Biochemist: The target is integration host factor subunit alpha from Pseudomonadota.

Target sequence: MGTTMLAEPRTLTKAELAELLFERVGLNKREAKDIVDTFFEEIRDALARGDSVKLSGFGNFQVRDKPPRPGRNPKTGETIPIAARRVVTFHASQKLKSVVEQPNSPPDPASAE

Starting binder: SSIVPVHKRAAERVASKKADKDGKAEELAEVKKKLAEEIKKDPNSIKGLFLSTILDEIESIISILRNN

Structural biologist: Nothing here is measured; every structure and every effect on binding is a model's prediction.

Biochemist: What does S63K, in the binder's third helix, do?

Structural biologist: Its predicted effect is neutral, so the starting design remains the parent. Neither sequence docks reliably, which leaves no contacts to compare.

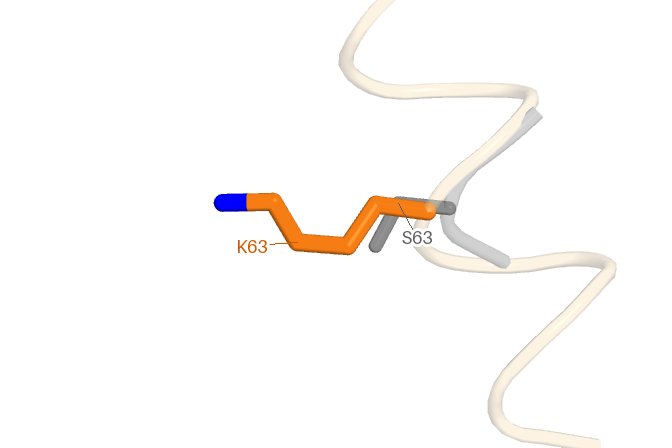
S63K, with no target residue near enough to draw; close-ups show old side chains in gray, new ones in orange and target residues in blue. Dashes in these pictures mark polar contacts in a single prediction; some don't hold up in repeat predictions, and the text doesn't count them.

Biochemist: And S1G, at the N-terminus?

Structural biologist: No real change is predicted. With or without the serine side chain, the binder's placement is uncertain.

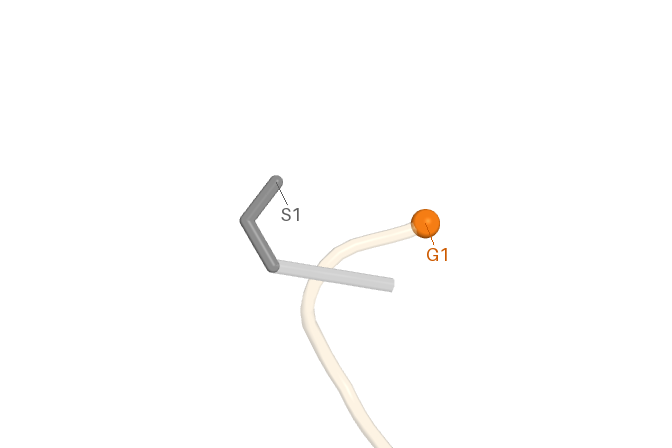
S1G, with the old binder overlaid on the new pose and no target residue in range.

Biochemist: What about S2D + E38R?

Structural biologist: The predicted effect is negative, and the pair is dropped. It adds an acid to the opening loop and reverses a charge in helix 2, but without a trustworthy pose I can't blame either swap.

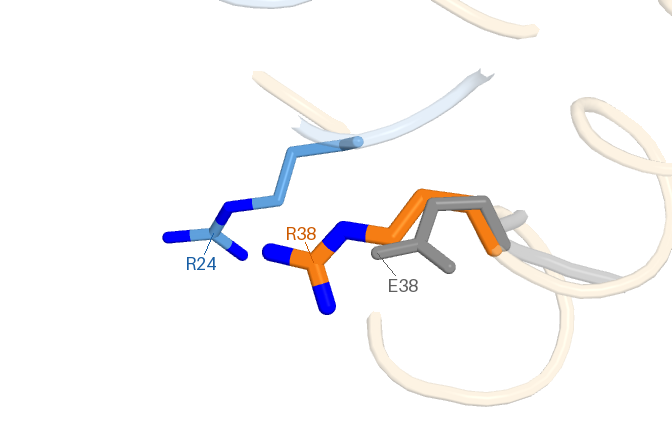
E38R with target R24.

Biochemist: How does S1N fare?

Structural biologist: It comes out neutral. One small polar residue replaces another, and the docking stays unresolved.

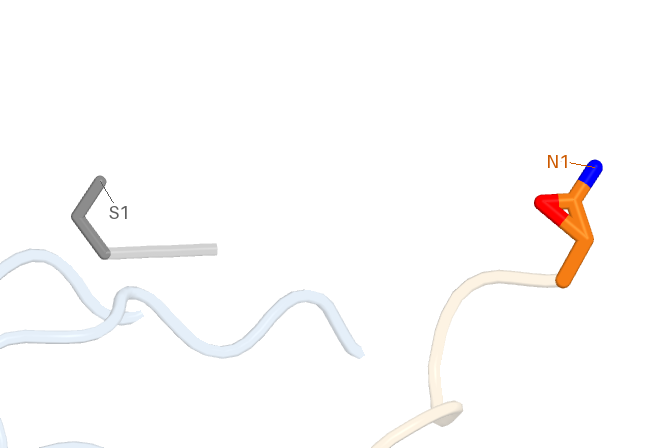
S1N, with the old binder superimposed on the new pose and no target residue nearby.

Biochemist: And S1R + I46L?

Structural biologist: The prediction is essentially unchanged. A positive charge at the terminus and a reshaped hydrophobic residue in helix 3 still give no dependable pose.

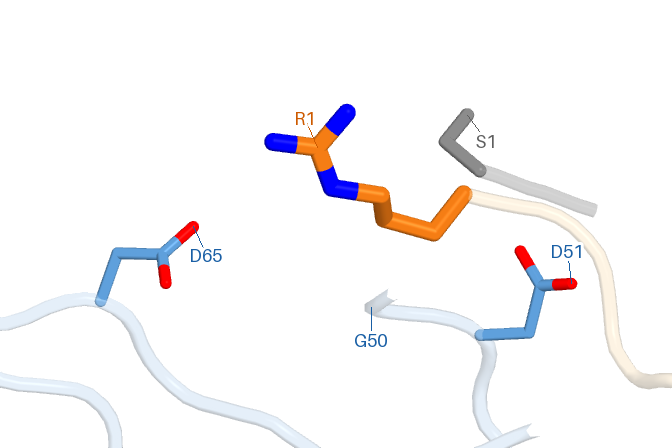
S1R with target G50, D51 and D65.

Biochemist: What happens with K18W, in helix 1?

Structural biologist: The predicted effect is strongly positive, and this variant becomes the parent. The lysine version has no reliable placement, whereas W18 rests against target E31 and I35. Its broad ring can cover both the isoleucine and the glutamate's carbon chain, which probably anchors the binder.

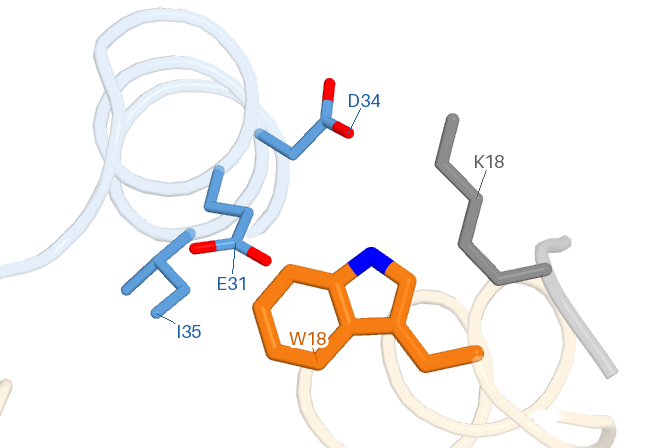
K18W with target E31, D34 and I35, the old binder overlaid on the new pose.

Biochemist: Then N44Q, in the loop before helix 3?

Structural biologist: That is neutral in the predictions. N44 grazes target V99, and the longer glutamine also brushes Q102, both only lightly. Binder E38 loses its salt bridge to target R24 at no evident net cost.

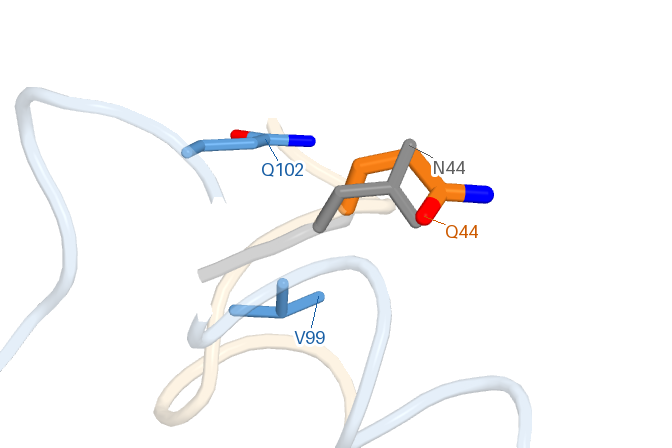
N44Q with target V99 and Q102.

Biochemist: What about I3T, in the opening loop?

Structural biologist: The predicted effect is negligible. Isoleucine skims target S52 and K54, while threonine settles against K54. This edge seems to accept either a hydrophobic or a small polar side chain.

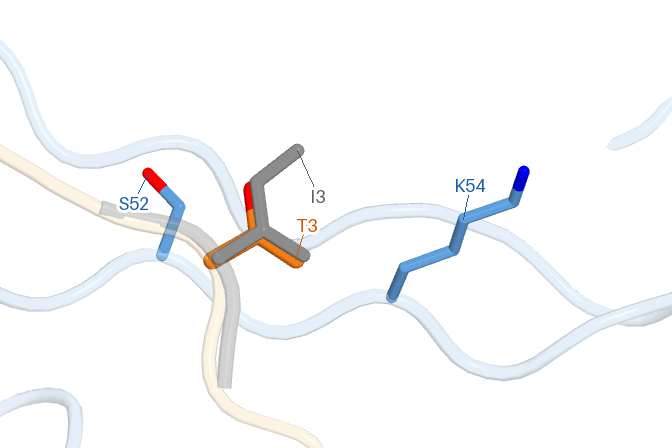
I3T with target S52 and K54.

Biochemist: And V14W, in helix 1?

Structural biologist: No net effect is predicted. Valine contacts target I35 and T38, and tryptophan adds D34, while binder K47 reaches target L20. However, binder R9 and A10 lose their packing against target E42 and T38, and binder K17 loses its salt bridge to D34. The extra bulk may simply trade contacts with its neighbors.

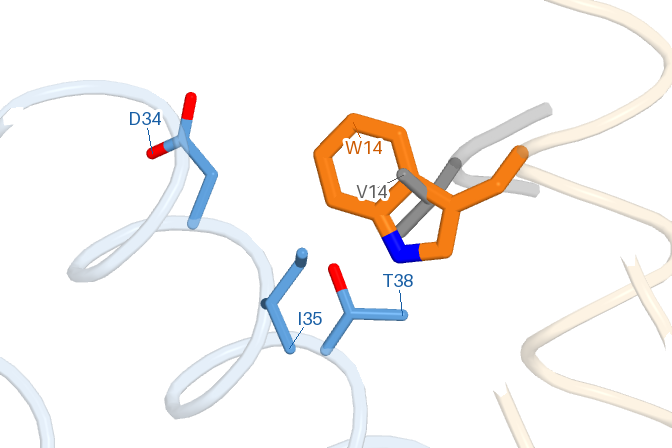
V14W with target D34, I35 and T38.

Biochemist: What do you get from K47W + T53N, both in helix 3?

Structural biologist: A positive predicted effect, so this is the new parent. Position 47 gives up a salt bridge to target E16 and lies against L12 and L17 instead. N53 retains threonine's contact with target F39, adds L55 and hydrogen-bonds to the S56 backbone. Elsewhere, binder W18 gains a hydrogen bond to target D34, and binder I46 and F50 reach target L12 and L55, respectively. Covering leucines and satisfying a backbone group could both help, but the swaps come together, so neither gets sole credit.

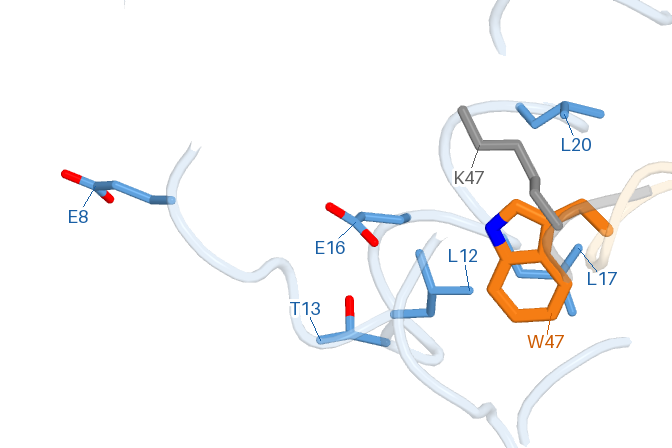
K47W with target E8, L12, T13, E16, L17 and L20.

Biochemist: What does W18R do?

Structural biologist: Its predicted effect is strongly negative, and W18 stays. Tryptophan covers target E31 and I35 and bonds to D34; arginine holds no lasting contact. Binder V4 also leaves target A46, and binder A10 and R13 leave T38, despite new contacts near target R30 and R49. Lysine and arginine both fare poorly here, so I infer that the site wants a broad ring more than a positive charge, even with acids nearby.

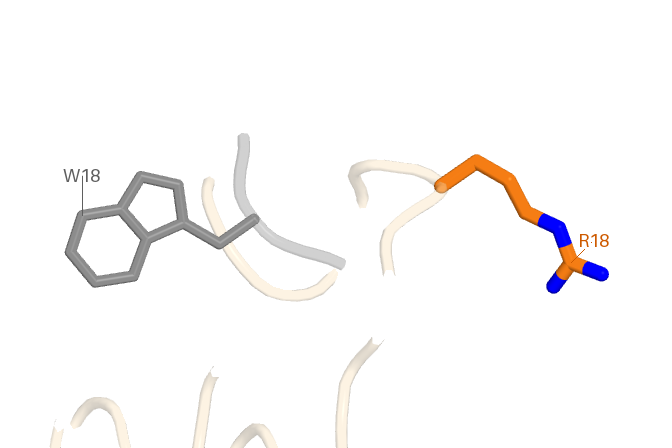
W18R, with the old binder overlaid on the new pose and no target residue close enough to show.

Biochemist: How about V14L?

Structural biologist: The result is neutral, and valine is retained. Leucine adds target D34 to the I35 and T38 contacts, but binder W18 loses its hydrogen bond and binder I61 leaves target I35. As with tryptophan, a larger residue seems only to redistribute contacts.

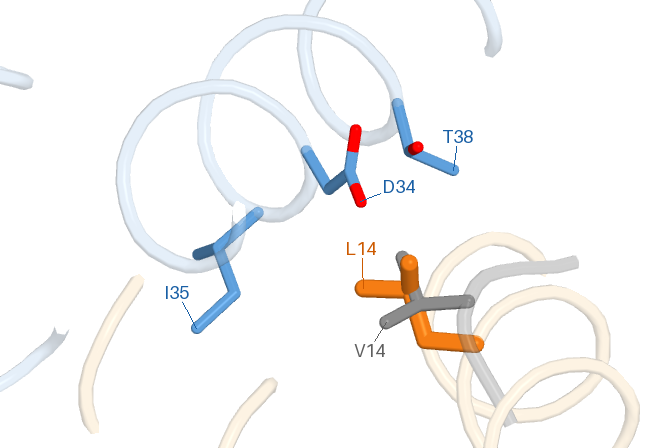
V14L with target D34, I35 and T38.

Biochemist: And E27K + F50I, in helices 2 and 3?

Structural biologist: Together they have no appreciable predicted effect. K27 turns a like-charge encounter with target E31 into a salt bridge. Meanwhile, F50 contacts target L17, F39, F40, L55 and F58, of which the smaller isoleucine keeps only L17 and F58. Binder K17 also exchanges its bridge to target D34 for a hydrogen bond to T38. Gains and losses might cancel, or each swap might matter little.

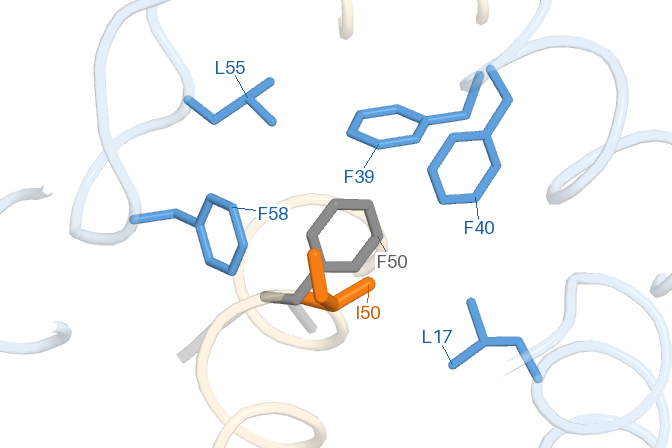
F50I with target L17, F39, F40, L55 and F58.

Biochemist: What comes of H7Q + V31A, in helices 1 and 2?

Structural biologist: The predicted effect is large and negative, so the parent stands. Histidine only brushes target F39, while glutamine contacts F39, L55 and S56 and bonds to the S56 backbone. Binder V31 sits against target V25 and L27, but alanine reaches only L27. Binder L35 also loses target L21, and the W18 hydrogen bond goes, though other contacts form. Thinner hydrophobic packing along helix 2 is a plausible cause, but Q7 could also be disruptive, since it engages the same site as binder N53.

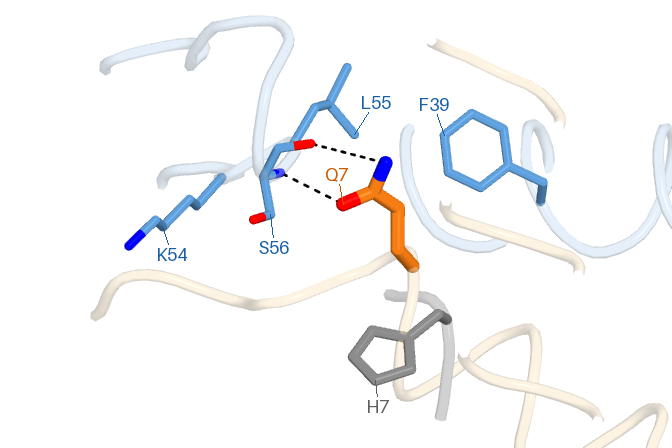
H7Q with target F39, K54, L55 and S56.

Biochemist: What about V14L + W47E?

Structural biologist: Neutral is the prediction. L14 behaves as it does alone, with the same gain and losses. Glutamate at 47 keeps tryptophan's contact with target L12 but not L17, and binder I46 slips off L12. Since V14L alone is neutral too, the ring at 47 appears dispensable. That hints at N53 as the useful half of the earlier pair, without proving it.

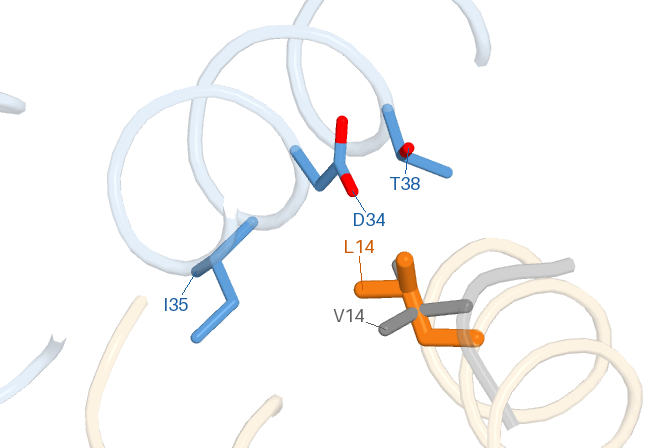
V14L with target D34, I35 and T38.

Biochemist: And V14L + F50I?

Structural biologist: The predicted effect is neutral, so neither swap is kept. L14 repeats its trade, and I50 again gives up target F39, F40 and L55. Binder L49 now reaches target F58, and binder W47 adds target E16 and L20, perhaps compensating. Isoleucine thus seems tolerated at 50 even without the K27 salt bridge.

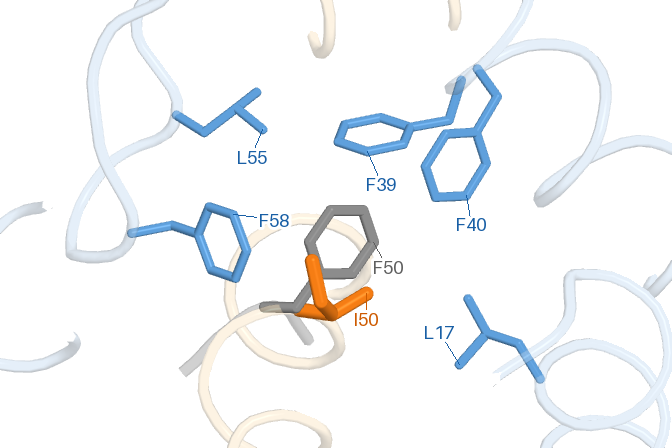
F50I with target L17, F39, F40, L55 and F58.

Biochemist: Which design is best overall?

Structural biologist: The one carrying K18W + K47W + T53N. Its predicted binding is far better than the start's, and its interface is modelled with confidence.

Final binder: SSIVPVHKRAAERVASKWADKDGKAEELAEVKKKLAEEIKKDPNSIWGLFLSNILDEIESIISILRNN

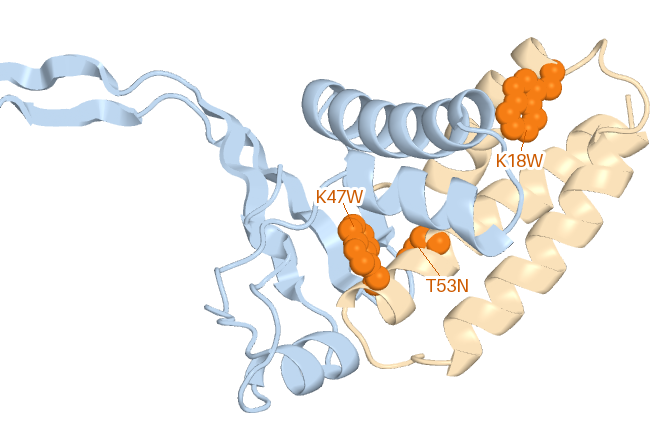
The final complex, with the target in pale blue, the binder in pale orange and side chains that differ from the start as orange spheres.

Biochemist: So what does this target want from a binder?

Structural biologist: Above all, the predictions favor tryptophan at binder position 18, over target E31 and I35. They also favor a hydrophobic face on helix 3, where F50, L51 and I54 cover the patch around target L17, L20, L21 and F39, with some latitude at 47 and 50. Asparagine at 53 offers a hydrogen bond to the target's S56 backbone. On helix 2, V31 and L35 supply aliphatic cover around target V25, and on helix 1, valine suffices at 14.

At the modelled rim, binder R13 pairs with target E41 and E42, binder K17 with target D34, and binder E38 with target R24, though the last two bridges can go without a net penalty. The predictions argue against lysine or arginine at 18 and against the pairs S2D + E38R and H7Q + V31A, and they show no reward for the swaps tried at binder positions 1, 3, 44 and 63.